Mutating a minibinder against an AsmA-like protein

The target is an AsmA-like C-terminal domain-containing protein from Sphingobacteriaceae.

Target sequence: MENILLSGNVRWSTEAEVLNRGAVDQIGVHFSGIGPFHRHTGEITLTEKAIYMEGDTSLNFQLTELEQLFIGFDEVFPRALIKNFGLTAQPLRLQVSSGIGLLYLFIDYNGLGLTSNQLWFNSIKTVLSEYDG

Starting binder sequence: PPRISAKGGVLFVIHRTSNGRRFWAEIVVEEDGTVTGRPRLPPDATRREAREVRRQLRRAVRELRRQVERQLRRRRQ

Predicted structure:
């Protein structure tokens, strides 16, 4: 059994899901109290070797499949997709190989509009840096 | 190429050499739009591997600088 380094709640979407959003979805993030735009919810776990997301669906991948780790907005997920235009939170974006592609995550999003995204970014970076190659 | 927003972010990216070995690099976008890259080379990286990673990183940084400049010009218009 792999050692669990972090666990939390996650709201997430693939790039395709973000790009396929409708006007109702985009307006809803500002009026519904739902928080940032997302298509999936669940629990997320970081181990020494993998990330596991389990909830309304399952998506798991090895850290060796991770190609990019970014915290910030981009042309796909702009500030308009989060309440208050991202003053308190930024998406955590993962680029994963094996056909999974880009994932946009908000981990432990709370009533103050804060996330654990920076903590997860730093933790994943540390794990990747300790495994050279 | 990676996509990033002007006004900052930190991108941690993998570069792969011709022999498939993985290397990590960090690309930082500052609030003023400055883009810098730092490779994360292990001590056992060969000179050839280091050159490949640095070359790939330079290309990635150039592409991101163009993206950032385009976004900053749009905001000013």
């Amino acid at each position: 059994m792999e050692n669990i380094l972090l666990s939390g709640n996650v709201r997430w979407s693939t790039e395709a899901e973000v790009l396929n959003r409708g006007a109702v979805d985009q307006i809803g993030v500002h009026f519904s109290g739902i928080g940032p735009f997302h298509r999936h919810t669940g629990e997320i776990t970081l181990t020494e070797k993998a990330i596991y997301m389990e909830g309304d669906t399952s998506l798991n991948f090895q850290l060796t499949e991770l190609e990019q780790l970014f915290i910030g907005f981009d042309e796909v997920f702009p500030r308009a997709l989060i309440k208050n235009f991202g003053l308190t939170a930024q998406p955590l974006r993962l680029q994963v190989s094996s056909g999974i592609g880009l994932l946009y995550l908000f981990i432990d999003y709370n009533g103050l509009g804060l996330t654990s995204n920076q903590l997860w970014f730093n933790s994943i970076k540390t794990v990747l840096s300790e495994y050279d190659g | 190429p990676p996509r990033i927003s002007a006004k900052g972010g930190v991108l941690f990216v993998i570069h792969r050499t011709s022999n498939g070995r993985r290397f990590w690099a960090e690309i930082v976008v500052e609030e003023d739009g400055t883009v810098t890259g730092r490779p994360r080379l292990p001590p056992d990286a060969t000179r050839r591997e280091a050159r490949e990673v640095r070359r790939q990183l330079r290309r990635a940084v150039r592409e991101l600088r163009r993206q950032v400049e385009r976004q900053l010009r749009r905001r000013r218009q």

Nothing here is measured in a laboratory: both the structures and the effects of the mutations are computed predictions.

The first mutant changes leucine 11, in the binder's first strand, to histidine, and in the prediction it looks like a step backward. Leu11 lies against the target's Gln68 and Phe70. The histidine cannot be placed reliably, so its contacts are unknown, but a polar ring may be a poorer partner for that phenylalanine. The starting design stays.

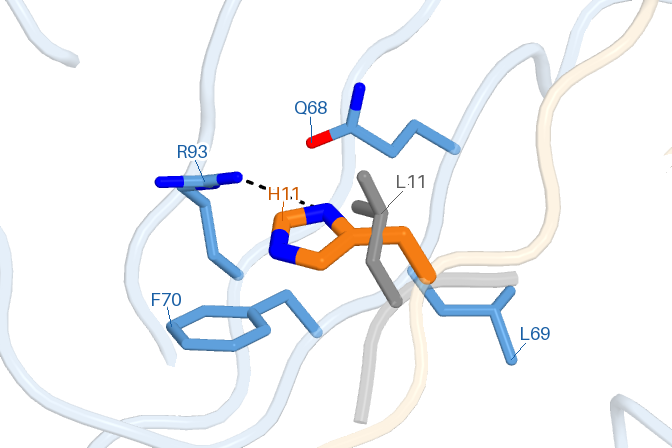
Binder leucine 11 (gray, old) to histidine (orange, new), with target Gln68, Leu69, Phe70 and Arg93 in blue. Throughout, dashed lines are the polar contacts of just the one model drawn; the text goes by what most predictions agree on, which may be fewer bonds.

When lysine 7, in a binder loop, is changed to aspartate, the predicted grip on the target tightens. Lys7 has no lasting partner, whereas Asp7 rests against the target's Arg79 and forms a salt bridge with it. Offering that arginine an opposite charge probably explains the gain. The binder's Arg22 also picks up hydrogen bonds to the target backbone at Thr64 and Leu66. This mutant becomes the best design so far.

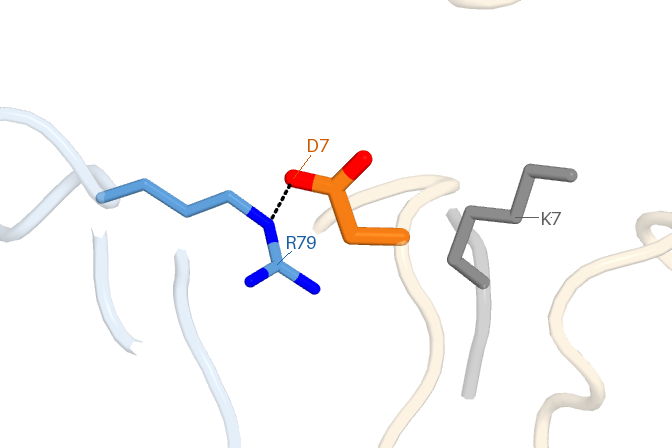
Lysine 7 to aspartate, with target Arg79.

With phenylalanine 12 to leucine, in the first strand, predicted binding improves. Leu12 keeps the backbone hydrogen bond to the target's Leu69 and the packing against Leu69 and Lys125, but gives up target Phe121 and Leu128. The binder's Arg40 now meets Lys125 too. A smaller hydrophobic side chain may fit more easily where the target's strand and helix meet. Leu12 is carried forward with Asp7.

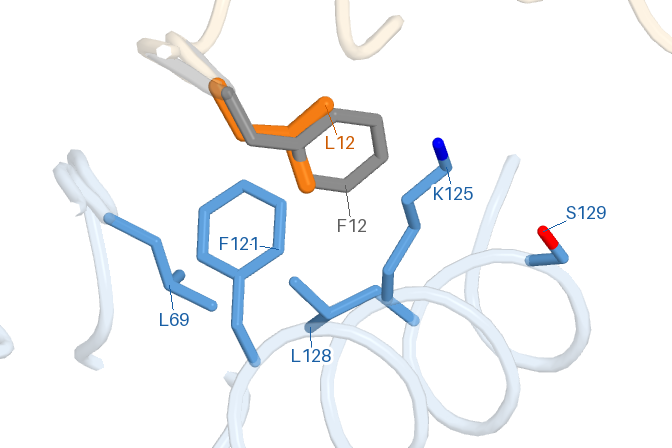
Phenylalanine 12 to leucine, with target Leu69, Phe121, Lys125, Leu128 and Ser129.

The phenylalanine 23 to aspartate mutant, altered in the second strand, looks like a large step backward in the prediction. Neither side chain holds a contact with the target, but the binder's packing shifts: neighboring Trp24 leaves target Leu66 and Glu67, and Val13 leaves target Gln68. Aspartate is a poor strand former and may unsettle the binder's own sheet. Phe23 stays.

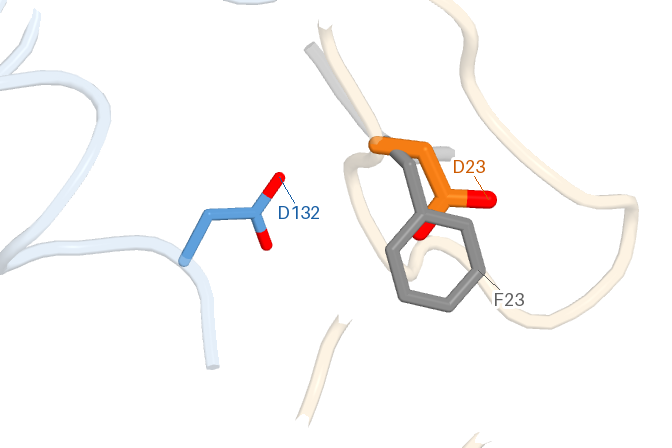
Phenylalanine 23 to aspartate, with target Asp132.

Changing valine 13 to alanine, in the first strand, loosens the modelled grip. Val13 sits against the target's Gln68, while alanine only grazes Glu67 and Gln68. The cost probably comes from lost packing, and perhaps from alanine's weaker preference for strands. The mutation is dropped.

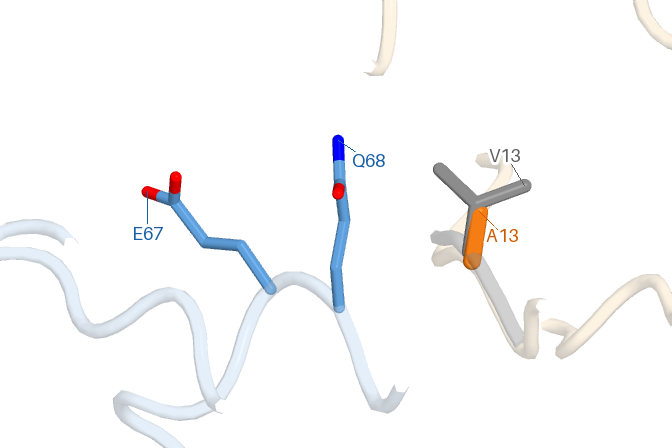
Valine 13 to alanine, with target Glu67 and Gln68.

With aspartate 7 to asparagine, predicted binding weakens sharply. In the best design so far, Asp7 only brushes the target's Arg79, and Asn7 makes similarly faint contact with target Phe73 and Arg79. Because the two side chains are close in size, the result suggests that the negative charge matters even without a steady salt bridge. Asp7 is retained.

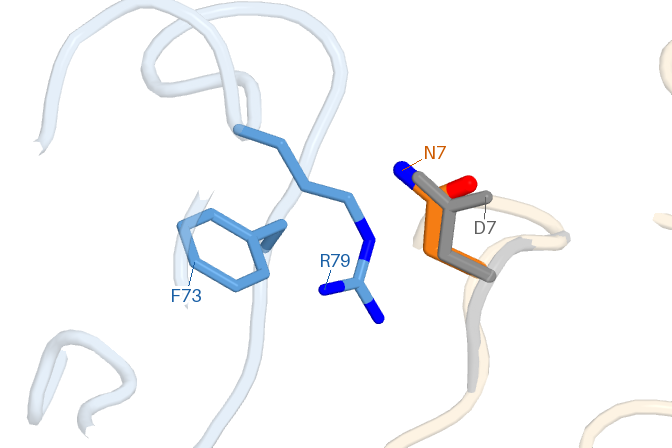
Aspartate 7 to asparagine, with target Phe73 and Arg79.

The leucine 11 to phenylalanine mutant is predicted to be a large step backward. Phe11 still meets the target's Phe70 but no longer Gln68, and the binder's adjacent Val10 loses both its packing and its backbone hydrogen bond with target Ile71. The bulky ring seems to disturb the pairing of the strands, so hydrophobicity alone is probably not enough here. Leu11 stays.

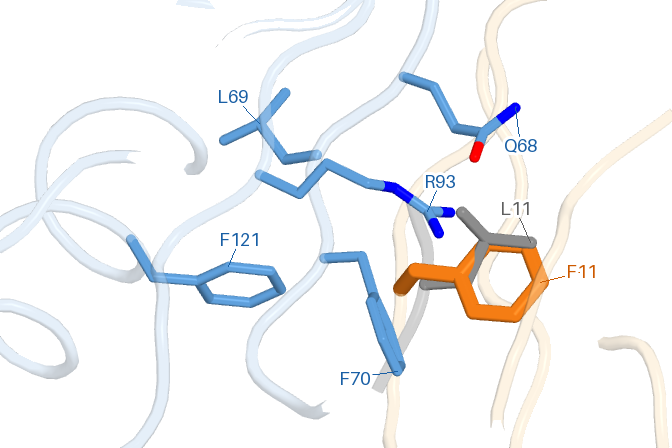
Leucine 11 to phenylalanine, with target Gln68, Leu69, Phe70, Arg93 and Phe121.

Mutating glutamate 26 to serine, in the second strand, loosens the computed grip. Glu26 forms a salt bridge with Lys125 on a target helix, while the short, neutral serine finds no stable partner. The binder's Arg40 also slips off that lysine. The charge pair appears to be useful, and Glu26 is kept.

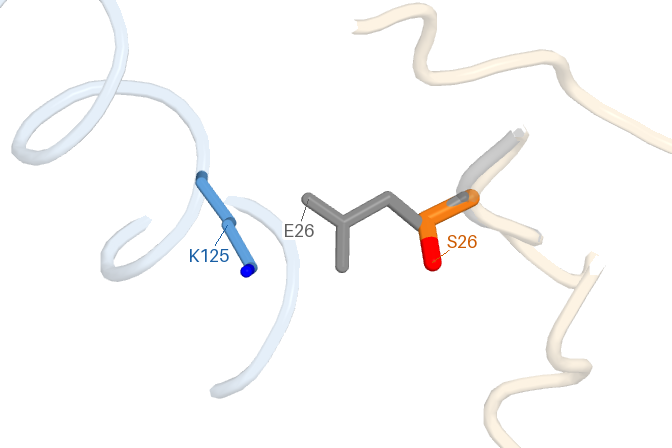
Glutamate 26 to serine, with target Lys125.

With arginine 22 to serine, also in the second strand, predicted binding holds steady. Arg22 donates hydrogen bonds to the target backbone at Thr64 and Leu66, and Ser22 instead bonds to target Asp132. The binder's Arg16 adds a hydrogen bond to the backbone of target Leu63. The new polar contacts may offset those lost, but without a gain the mutation is not adopted.

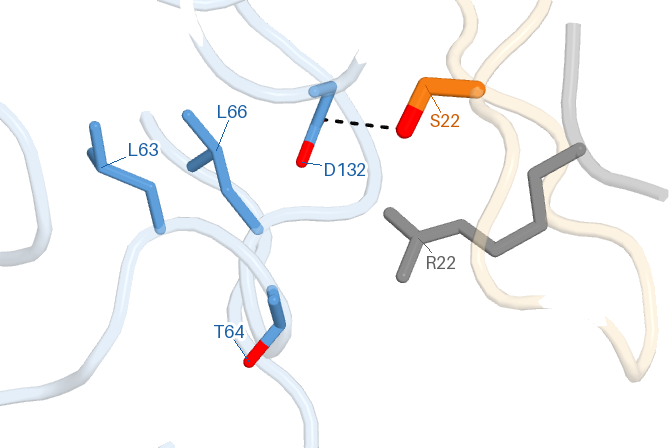
Arginine 22 to serine, with target Leu63, Thr64, Leu66 and Asp132.

In the same strand, the arginine 21 to glutamine mutant looks like a step backward in the model. Neither residue has a lasting contact with the target, so direct contacts do not explain the result. The effect may be indirect, since the binder's Trp24 and Arg40 both lose some packing. Arg21 remains.

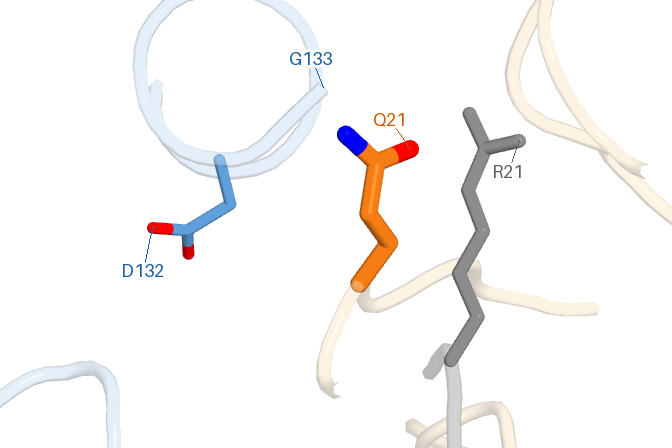
Arginine 21 to glutamine, with target Asp132 and Gly133.

Shortening glutamine 71 to asparagine, in the binder's helix, loosens the predicted grip. Gln71 just reaches the target's Glu75, and Asn71 has no persistent partner. So faint a contact is a thin explanation, although the binder's Val10 and Trp24 also lose some packing. Gln71 is kept.

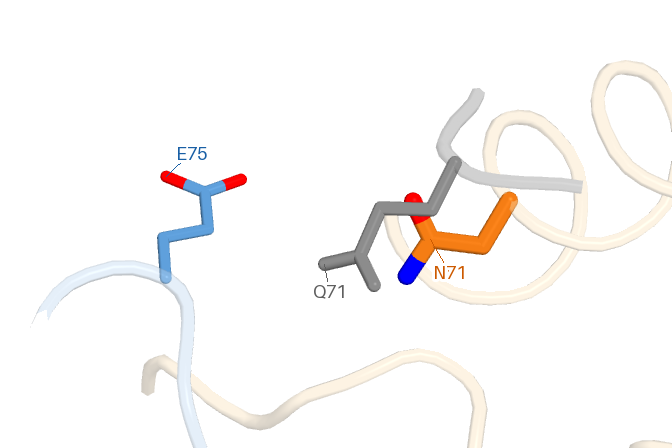
Binder glutamine 71 to asparagine, with target Glu75.

With valine 10 to threonine, in the first strand, modelled binding holds steady. Thr10 preserves the backbone hydrogen bond to the target's Ile71 and the packing against Phe121, though not the packing against Ile71. Threonine shares valine's branched shape, which may be why its hydroxyl is tolerated. The best design so far keeps Val10.

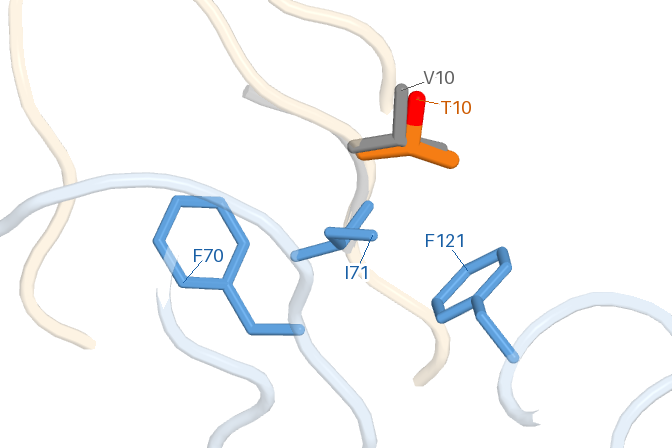
Valine 10 to threonine, with target Phe70, Ile71 and Phe121.

The arginine 3 to serine mutant, altered in the binder's opening loop, is a predicted step backward. Arg3 forms a salt bridge with the target's Glu15 and leans on Val76. Ser3 keeps a backbone hydrogen bond to target Arg93 and turns to target Glu75, touching it and bonding to its backbone. These contacts apparently do not repay the lost charge pair, and Arg3 stays.

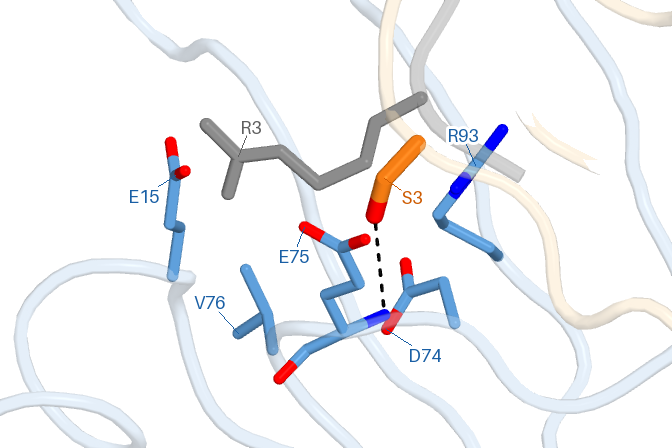
Arginine 3 to serine, with target Glu15, Asp74, Glu75, Val76 and Arg93.

Trimming isoleucine 4 to valine, in the same loop, tightens the predicted grip. Both residues rest on the target's Phe70, so the contacts do not reveal the cause. The smaller branched side chain may simply sit more comfortably against the ring. Val4 joins Asp7 and Leu12 in the best design so far.

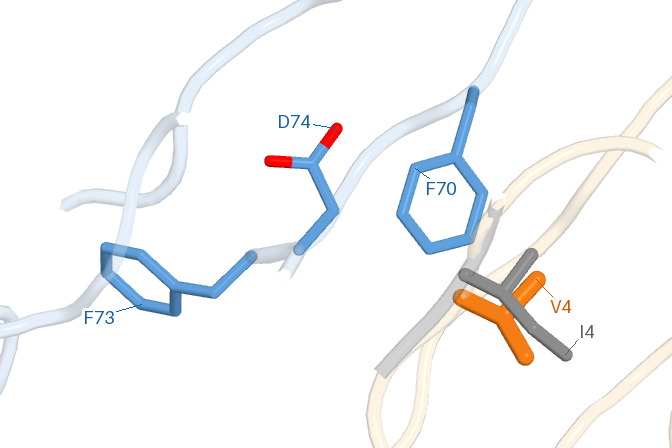
Isoleucine 4 to valine, with target Phe70, Phe73 and Asp74.

With valine 13 to alanine, now made alongside Val4, predicted binding again weakens. Packing against the target's Gln68 once more gives way to glancing contact with Glu67 and Gln68. The same result in two backgrounds supports the inference that alanine is too small here, and Val13 stays.

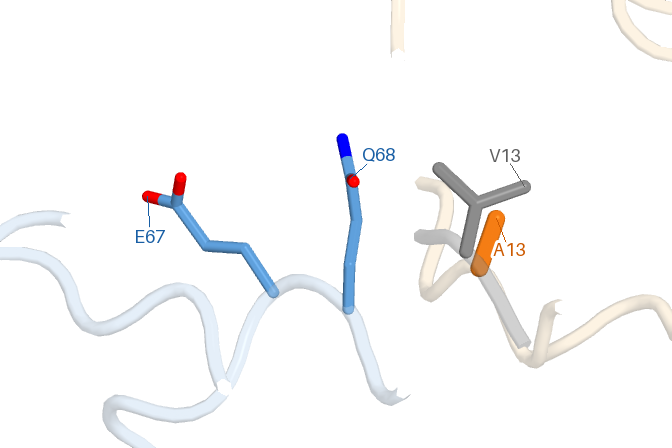
Valine 13 to alanine, with target Glu67 and Gln68.

The next mutant combines two loop mutations, valine 4 to leucine and glycine 8 to leucine, and looks like a large step backward in the prediction. Leu4 loses valine's hold on the target's Phe70, and the binder's Pro2 comes away from target Gln68. Gly8 skims target Phe70, Gly72 and Gln90, while Leu8 skims only Phe70. Leucine may be the wrong shape at position 4, or the loop may need glycine's flexibility at position 8. The effects cannot be separated, and both mutations are dropped.

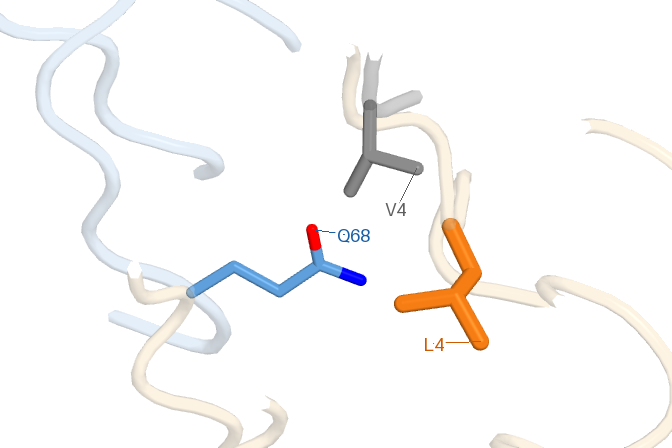
Valine 4 to leucine, with the old binder overlaid on the new pose and target Gln68 drawn.

Changing isoleucine 14 to leucine in the first strand, together with arginine 40 to leucine in a loop, tightens the modelled grip. Leu14 keeps the backbone hydrogen bond and packing with the target's Glu67. Leu40 gives up arginine's hydrogen bond to target Ser129 but still lies against Lys125. Leucine may suit that lysine's hydrocarbon stem without bringing a like charge near it, although neither mutation can be credited alone. Both are carried forward.

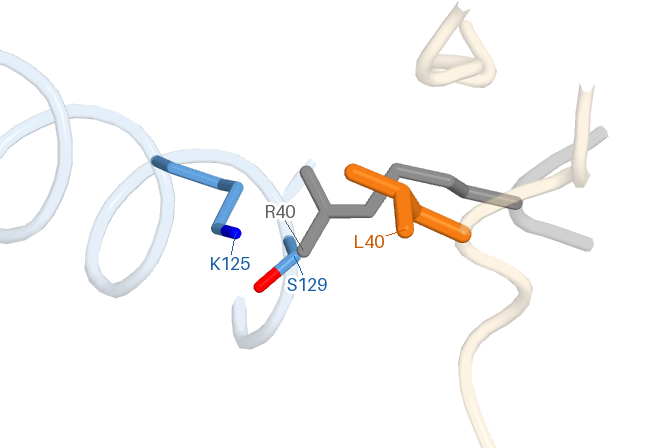
Arginine 40 to leucine, with target Lys125 and Ser129.

With glycine 9 to asparagine, in the first strand, predicted binding weakens greatly. Gly9 lightly touches the target's Phe70, Ile71 and Gly72. Asn9 brushes only Phe70 and Ile71, and the binder's Val10 loses its packing on Ile71. There may be little room for a side chain here, or the backbone may need a shape that favors glycine. Gly9 stays.

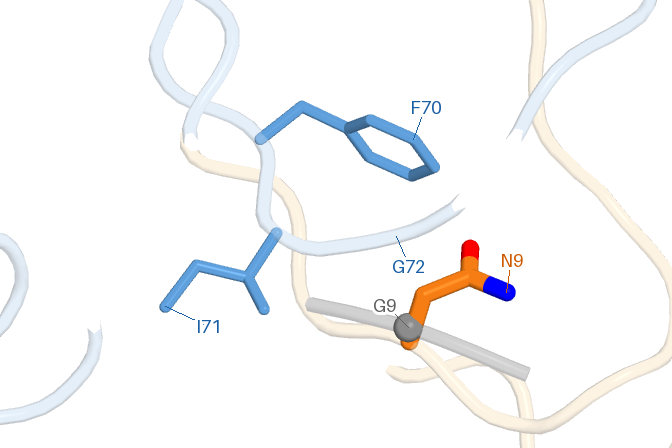
Glycine 9 to asparagine, with target Phe70, Ile71 and Gly72.

The mutant pairing leucine 11 to arginine with leucine 14 to phenylalanine is a large predicted step backward. Arg11 stays on the target's Phe70 but leaves Gln68 and brings a positive charge close to target Arg93. Phe14 still touches target Glu67 but loses the backbone hydrogen bond to it. Charge repulsion, poorer strand pairing or both could be responsible, and neither mutation is kept.

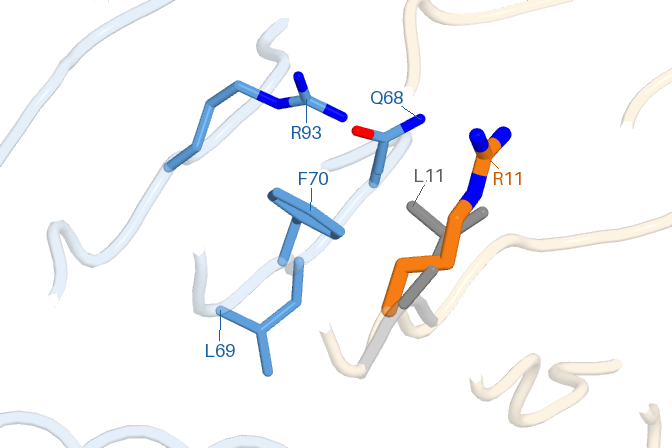
Leucine 11 to arginine, with target Gln68, Leu69, Phe70 and Arg93.

The best design overall carries isoleucine 4 to valine, lysine 7 to aspartate, phenylalanine 12 to leucine, isoleucine 14 to leucine and arginine 40 to leucine. It is predicted to bind far better than the starting design, and its interface is modelled with confidence.

Final binder sequence: PPRVSADGGVLLVLHRTSNGRRFWAEIVVEEDGTVTGRPLLPPDATRREAREVRRQLRRAVRELRRQVERQLRRRRQ

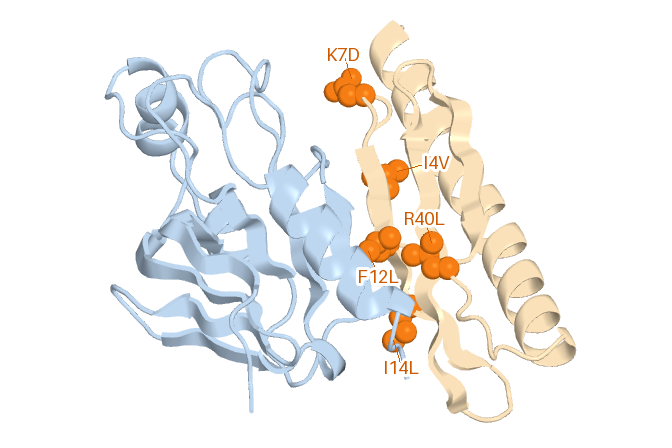
The whole final complex, with the target in pale blue, the binder in pale orange and side chains that differ from the start as orange spheres.

Against this target, the predictions favor a binder strand that pairs with the target's own, with backbone hydrogen bonds from binder positions 10, 12 and 14 to target Ile71, Leu69 and Glu67. Medium-sized aliphatic side chains suit this strand: valine at 10 and 13, and leucine at 11, 12 and 14, with threonine tolerated at 10. Beside it, the binder's Val4 joins Leu11 on target Phe70, and its Trp24 covers target Leu66 to Leu69 and Leu128.

Around this core, the predictions favor complementary charges: binder Arg3 with target Glu15 and Asp74, binder Asp7 with target Arg79, and binder Glu26 with target Lys125, which also accepts a neutral leucine from position 40. They favor keeping the binder's Arg21, Phe23 and Gln71, despite little or no direct contact. They disfavor rings at binder positions 11 and 12, alanine at 13, asparagine in place of Gly9, and the loss of those complementary charges. Less certainly, since the evidence comes from double mutants, they also disfavor leucine at 4 or 8, phenylalanine at 14, and a positive charge at 11 beside the target's Arg93.